Binder substitutions against a bacterial mobilisation domain-containing protein

Our target was a bacterial mobilisation domain-containing protein, or possibly one domain of it.

Target sequence: MANRTRNNGMYLMLSDDELEILNKKYELSGCKTLRRFIMKCILEKDIFVLDMKVFKEMSANIGRITGSINQIAKRVNSTSIIYKDDINDLKKLLEKQGKDIYFLRKKLYELGNLGTNYTEKI

Starting minibinder sequence: MKELLRQAKELLREVDANDDMSPDEMLETVSTIMQILDGIEALDIGSPEGYEAVKLLIKIALKLPVKVPQKMKKEFS

Every structure and outcome here reflects a computed prediction of the interface, and none was measured at the bench.

We began with Y51->F + M72->S + F76->M, all in the binder's third helix. Y51 had rested against target V76, S80 and I82, M72 against target F55, L104 and L108, and F76 against target F48. Predicted binding was sharply reduced, and the binder could no longer be placed reliably. Serine may have been too small and polar for methionine's greasy patch, but the three effects could not be separated.

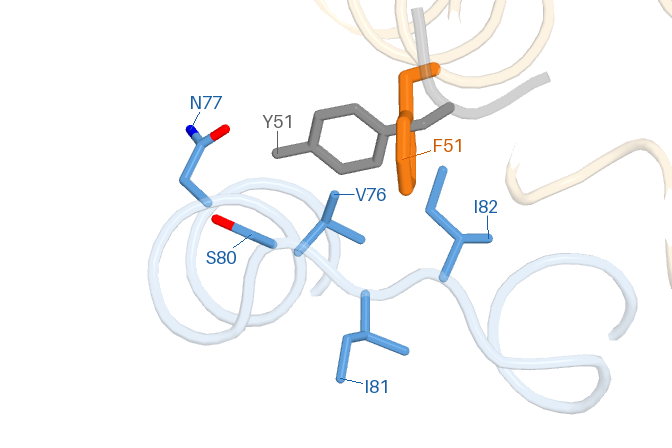
Y51->F overlaid on the earlier pose near target V76, S80 and I82, with the old side chain gray, the new one orange and target residues blue. The close-ups each come from a single predicted structure, whose polar contacts are dashed; the text counts only contacts that most of the models share.

Trial 2 made a single substitution, M34->I, where the binder's second helix lay against target K91. The modelled interface deteriorated badly, leaving no dependable arrangement. Both side chains are hydrophobic, so shape probably mattered: isoleucine branches near the backbone and lacks methionine's flexible reach.

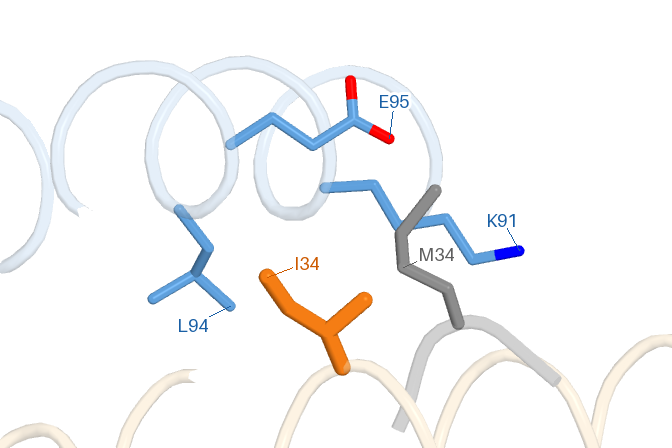
M34->I beside target K91, L94 and E95.

Next came M26->P + M34->D + K71->Y. The two methionines had touched target I101 and K91 respectively, while binder K71 had no regular partner. Predicted affinity was far lower, with no trustworthy contacts to inspect. Proline tends to disrupt a helix, and aspartate offers little packing surface, so either could have contributed.

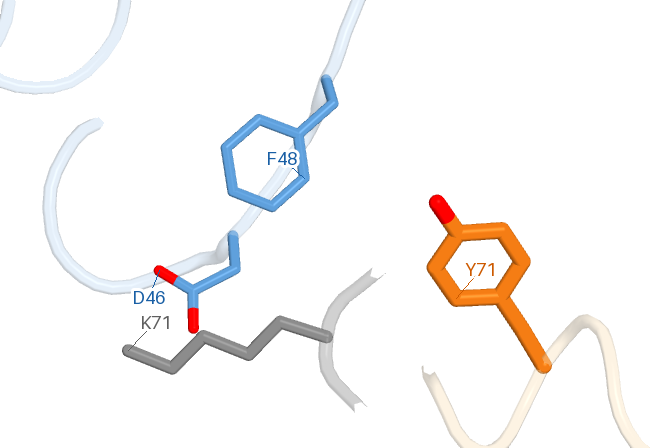
K71->Y overlaid on the earlier pose, with target D46 and F48.

In trial 4, V54->Y replaced a third-helix valine nestled against target I82 and I87. Predicted binding was reduced. The tyrosine kept those neighbours, reached target V76, D86 and L90, and hydrogen-bonded to the D86 backbone, but binder I58 lost its hold on target L90. The larger ring seems to have made its contacts at the expense of existing packing.

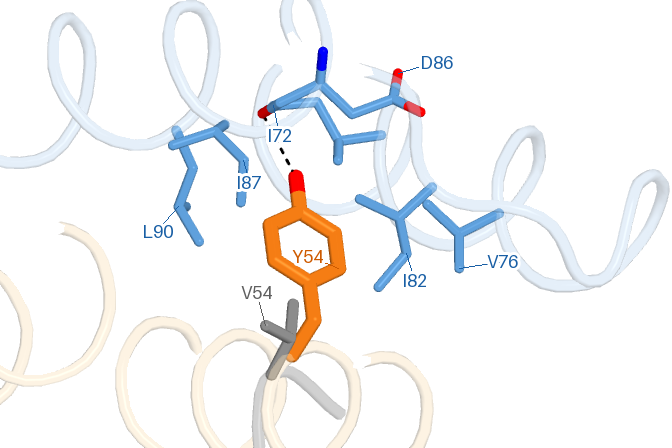
V54->Y among target V76, I82, D86, I87 and L90.

Trial 5 combined P23->E + I58->W + F76->V. Binder P23 had leaned on target R105, I58 on target A73 and L90, and F76 on target F48. This time the modelled interface deteriorated severely, and the binder's position became uncertain. Tryptophan may have overfilled the isoleucine's space, although it was never tried alone.

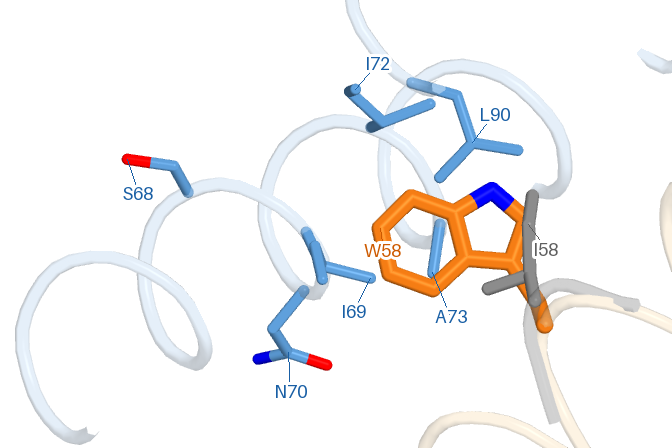
I58->W superimposed on the earlier pose, near target I69, A73 and L90.

Then came L27->K, at a second-helix leucine lying over target G98 and Y102. The result was much lower predicted affinity and no convincing complex. Glycine leaves a hollow on a helix surface that leucine can cover, and burying a charged lysine there was probably costly.

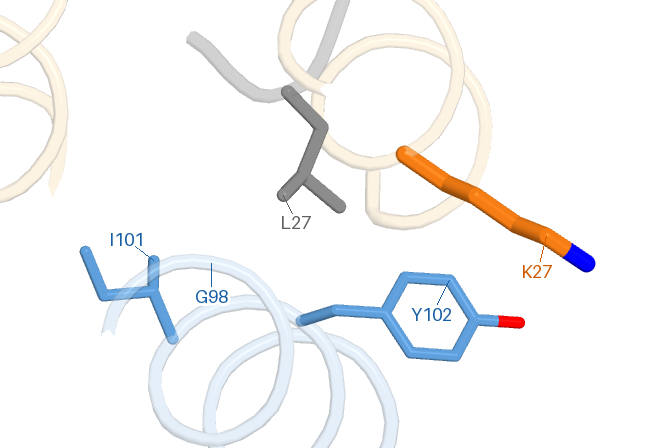
L27->K with target G98, I101 and Y102.

Trial 7 changed the third helix with G50->K + Y51->V + L62->H. G50 had only grazed target I82, Y51 had covered target V76, S80 and I82, and L62 had met target I69 and N70. Predicted binding was greatly reduced. With no reliable placement, we could not distinguish crowding by the lysine from lost packing at the other two sites.

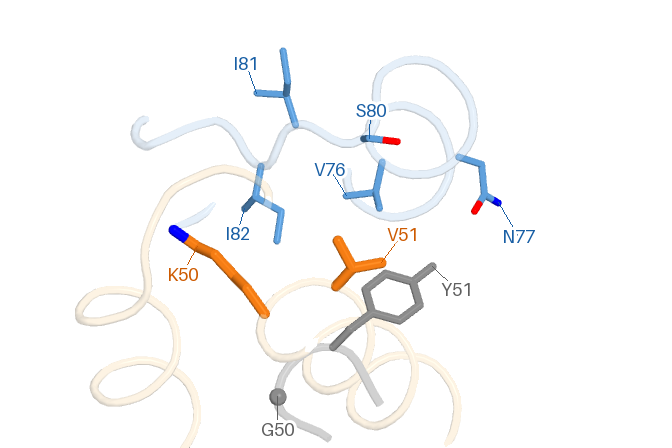
G50->K + Y51->V near target V76, S80 and I82.

Still working from the starting design, trial 8 introduced I33->Q at a second-helix position touching target L94. The modelled interface improved, and this became the running best. Glutamine still lay against L94. Elsewhere, binder V68 picked up target L104, while binder E41 and M72 lost their packing with target K84 and L108 respectively. These changes offered no clear explanation, though a slender side chain with a polar tip might suit a partly exposed site.

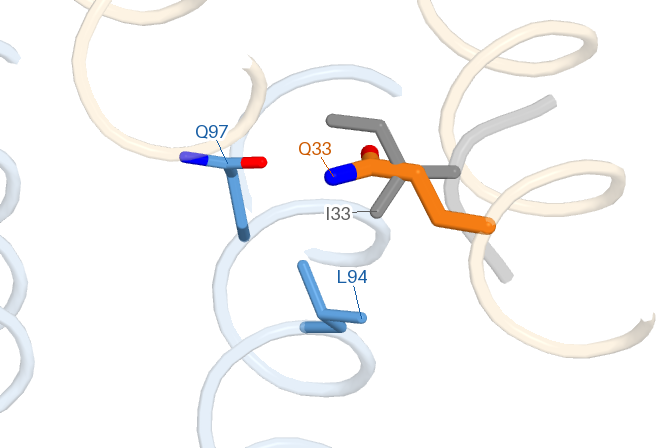
I33->Q beside target L94 and Q97.

With Q33 carried forward, trial 9 tested M26->L, at the methionine touching target I101. Predicted affinity was markedly lower. Leucine contacted target I101 and Y102, but the binder shifted. Its D20 gained a salt bridge to target R105 as D24 lost one, and its L27 came away from target G98 and I101. Methionine's unbranched chain may have been needed to seat this end of the helix.

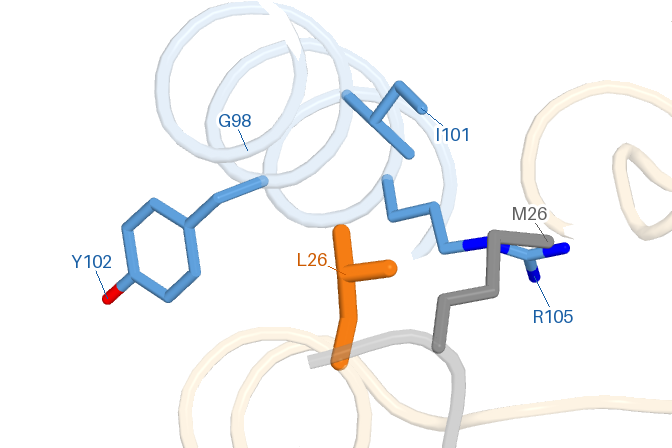
M26->L with target G98, I101, Y102 and R105.

Trial 10 was E75->S, near the end of the third helix, where glutamate had just brushed target L108. Predicted binding was essentially unchanged, and the substitution was not kept. Serine touched target F48, apparently exchanging one marginal contact for another.

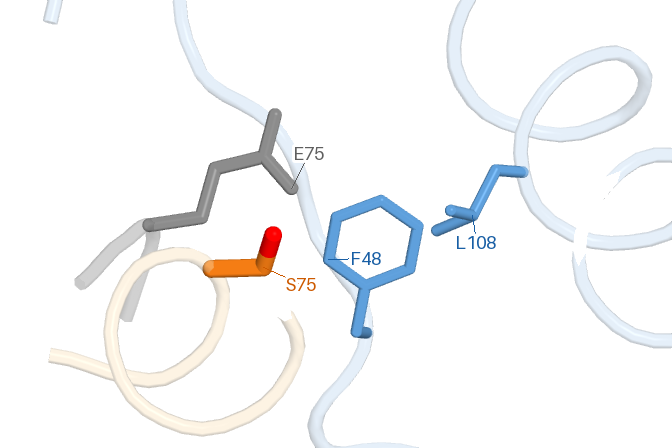
E75->S with target F48 and L108.

Trial 11 brought I40->L + E41->K + K55->S. Binder I40 had no consistent contact, and K55 only skimmed target V76 and N77, but E41 lay against target I87 and formed a salt bridge with target K91. A large deterioration of the modelled interface followed, with no credible docking. Repulsion between the new lysine and target K91 was a plausible cause, though the accompanying substitutions may also have mattered.

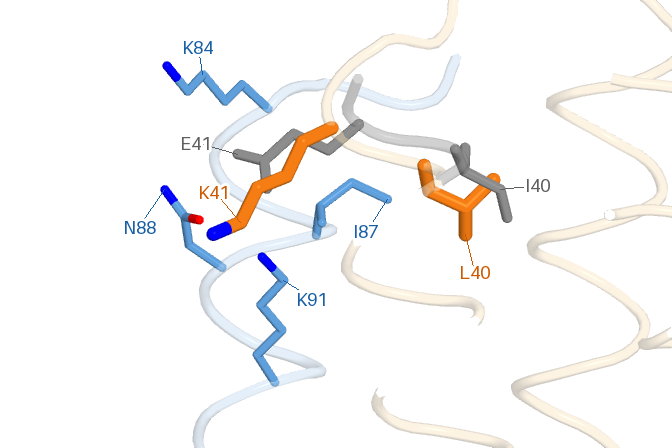
I40->L + E41->K overlaid on the earlier pose, near target K84, I87 and K91.

Trial 12 took us back to the third helix with V68->H + P69->Y + E75->D. V68 had touched target L104, P69 had touched target I62, and E75 had barely reached target L108. Predicted affinity was higher, so all three joined Q33 in the running best. Histidine contacted target I62, D100, I101 and L104, tyrosine met target F55 and I62, and aspartate rested on target L108. Larger rings probably filled the space better, and removing proline may have steadied the helix, but no single substitution could take the credit.

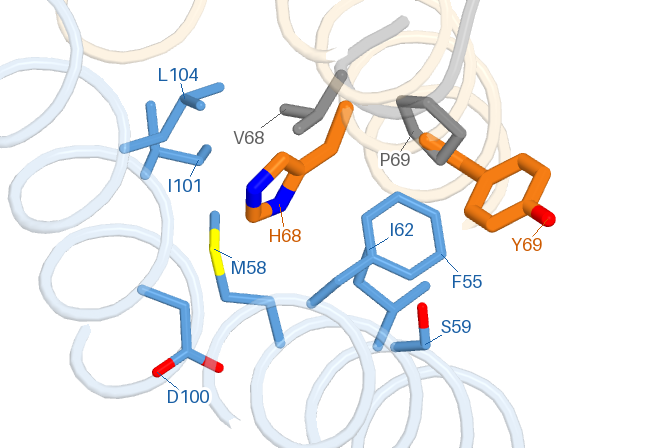
V68->H + P69->Y among target F55, I62, D100, I101 and L104.

On that design, trial 13 made M26->W + E41->L + A61->W. M26 had contacted target I101, and E41 now paired with target K84 and K91 while touching I87. Binder A61 sat against target I69, its backbone hydrogen-bonded to target Q97. Predicted binding was heavily reduced, and no dependable complex emerged. Leucine could not keep the salt bridges, and the tryptophans may have wedged the helices apart.

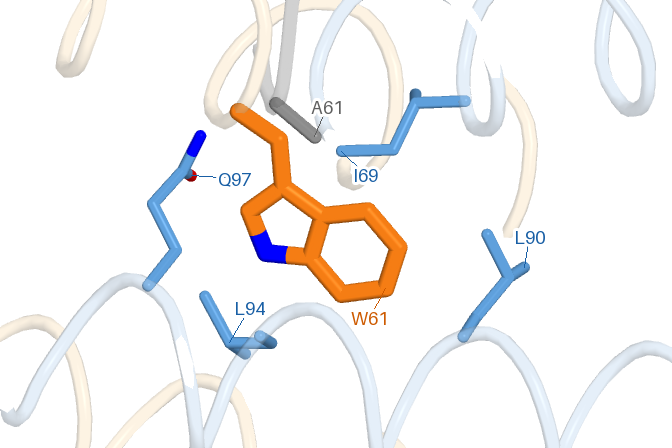
A61->W near target I69, L90, L94 and Q97.

Trial 14 revisited the glutamine beside target L94 with Q33->Y. Here predicted affinity was far lower, and the binder found no clear resting place. A rigid aromatic ring was probably too bulky for a site that had accommodated isoleucine and glutamine.

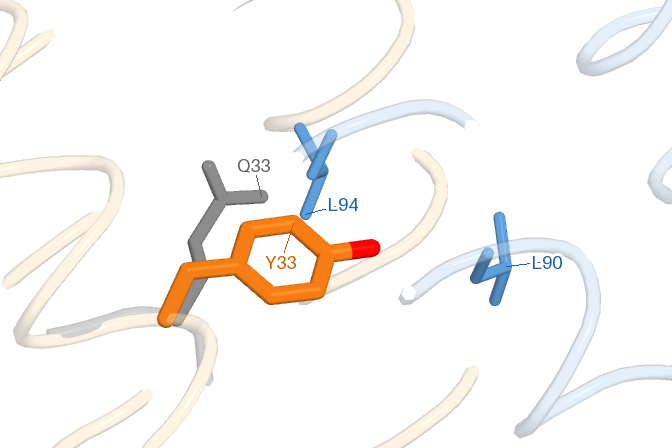
Q33->Y beside target L90 and L94.

Next was Q33->I + S47->A + H68->A. Q33 had touched target L94, the loop residue S47 had no lasting contact, and H68 had sat among target I62, D100, I101 and L104. The modelled interface deteriorated greatly. None of the new residues held a steady contact, and the binder moved, drawing its L37 and E41 away from target I87. Removing the histidine ring and undoing the earlier gain at position 33 may both have contributed.

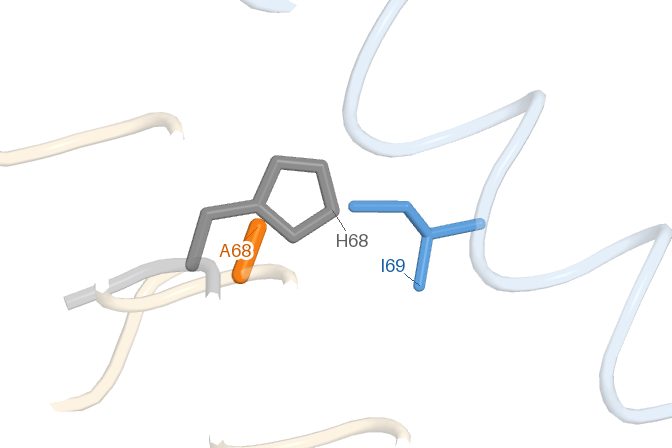
H68->A, with the old binder laid onto the new pose and target I69 drawn.

In trial 16, P65->S replaced a third-helix proline that lightly touched target I62, T66 and Q97. Predicted binding was improved, and serine entered the running best. It formed hydrogen bonds with target T66 and Q97, while binder V30, L64 and M72 gained contacts with target G98, I101 and S59 respectively. A small hydroxyl group appeared to suit this polar spot, and the helix may also have settled more easily without proline.

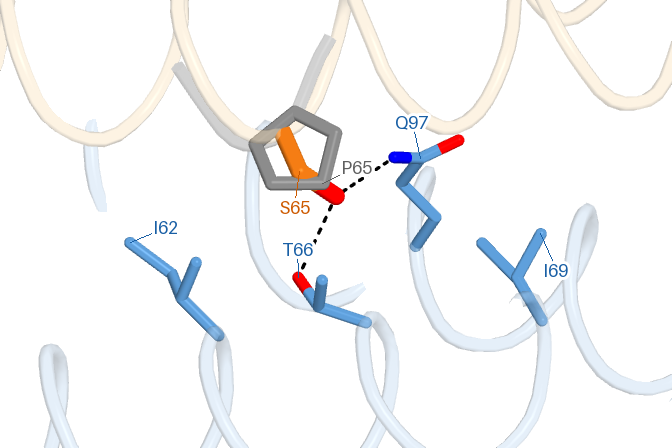
P65->S with target I62, T66 and Q97.

Trial 17 tested L57->F, at a third-helix leucine only just in reach of target L90. Predicted affinity came out lower, even though phenylalanine packed against both target L90 and L94. The contacts alone did not explain this, but as at binder position 54, a larger ring may have strained the surrounding fit.

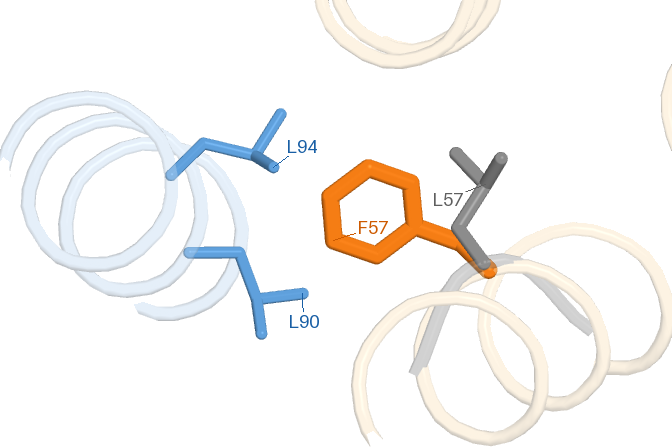
L57->F next to target L90 and L94.

Trial 18 combined L27->K + E41->V + S65->E. L27 had covered target G98, I101 and Y102, E41 had bridged to target K84 and K91, and S65 had hydrogen-bonded to target T66 and Q97. Predicted binding was drastically reduced, leaving the binder's placement unresolved. L27->K had already been damaging alone and might have sufficed, with lost salt bridges and a longer, charged residue at position 65 possibly adding to the cost.

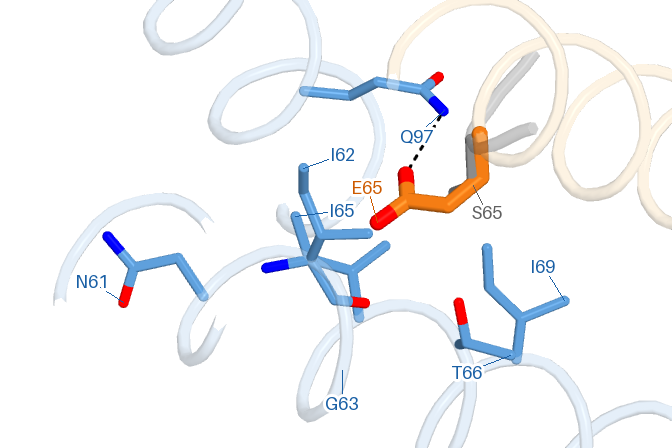
S65->E among target I62, T66, I69 and Q97.

Trial 19 made I45->T + Y51->D + F76->V. The loop residue I45 had grazed target I82. Binder Y51 had lain against target V76, S80 and I82, hydrogen-bonding to the V76 backbone, and binder F76 now touched target V54, F55, K107 and L111. Predicted affinity stayed about the same, and the running best was retained. Threonine made no steady contact, aspartate kept target I82, and valine met target D51. Binder D44 took over from E41 in pairing with target K84, and binder P23 gained target L104 and L108. Such adjustments may have offset the missing rings, or those rings may have mattered less than their contacts suggested.

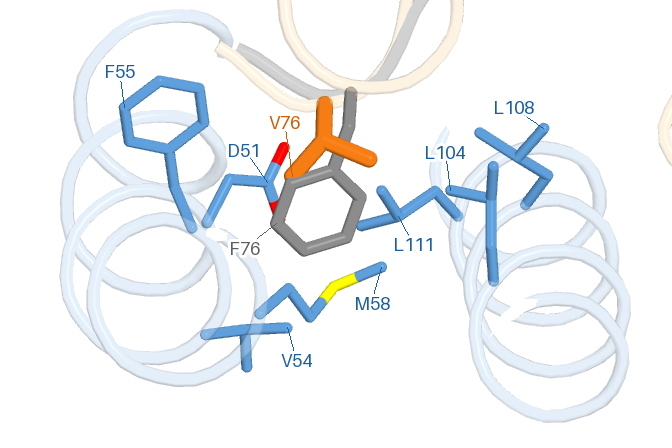
F76->V near target D51, V54, F55 and L111.

The best design overall was therefore the one from trial 16, carrying I33->Q + P65->S + V68->H + P69->Y + E75->D. Its predicted binding was greatly improved over the start, and its interface was modelled with confidence.

Final sequence: MKELLRQAKELLREVDANDDMSPDEMLETVSTQMQILDGIEALDIGSPEGYEAVKLLIKIALKLSVKHYQKMKKDFS

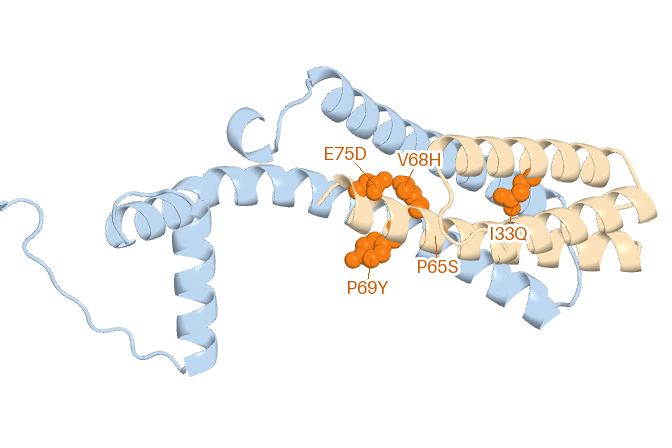
The whole final complex, with the target pale blue, the binder pale orange and side chains that differ from the start as orange spheres.

So what did this target want from a binder? The predictions favored two helices laid closely along its largely hydrophobic helical surface. On the binder's second helix, that meant flexible methionines at 26 and 34, leucine at 27 over target G98, and glutamine at 33 beside target L94. Acidic side chains complemented the target's positive charges, with binder D24 facing target R105, D38 facing target K91, and E41 facing target K84 and K91.

On the third helix, the predictions favored moderate aliphatic side chains at 54, 57 and 58, and a small hydrogen-bonding serine at 65 for target T66 and Q97. Binder H68, Y69 and D75 were favored as a group, with the rings gathered around target I62. The aromatics at binder positions 51 and 76 appeared more negotiable, at least in one combination. The things to avoid, by these predictions, were branched replacements for methionines 26 and 34, lysine at 27, aromatic bulk at 33, 54 or 57, and probably loss of the negative charge at 41.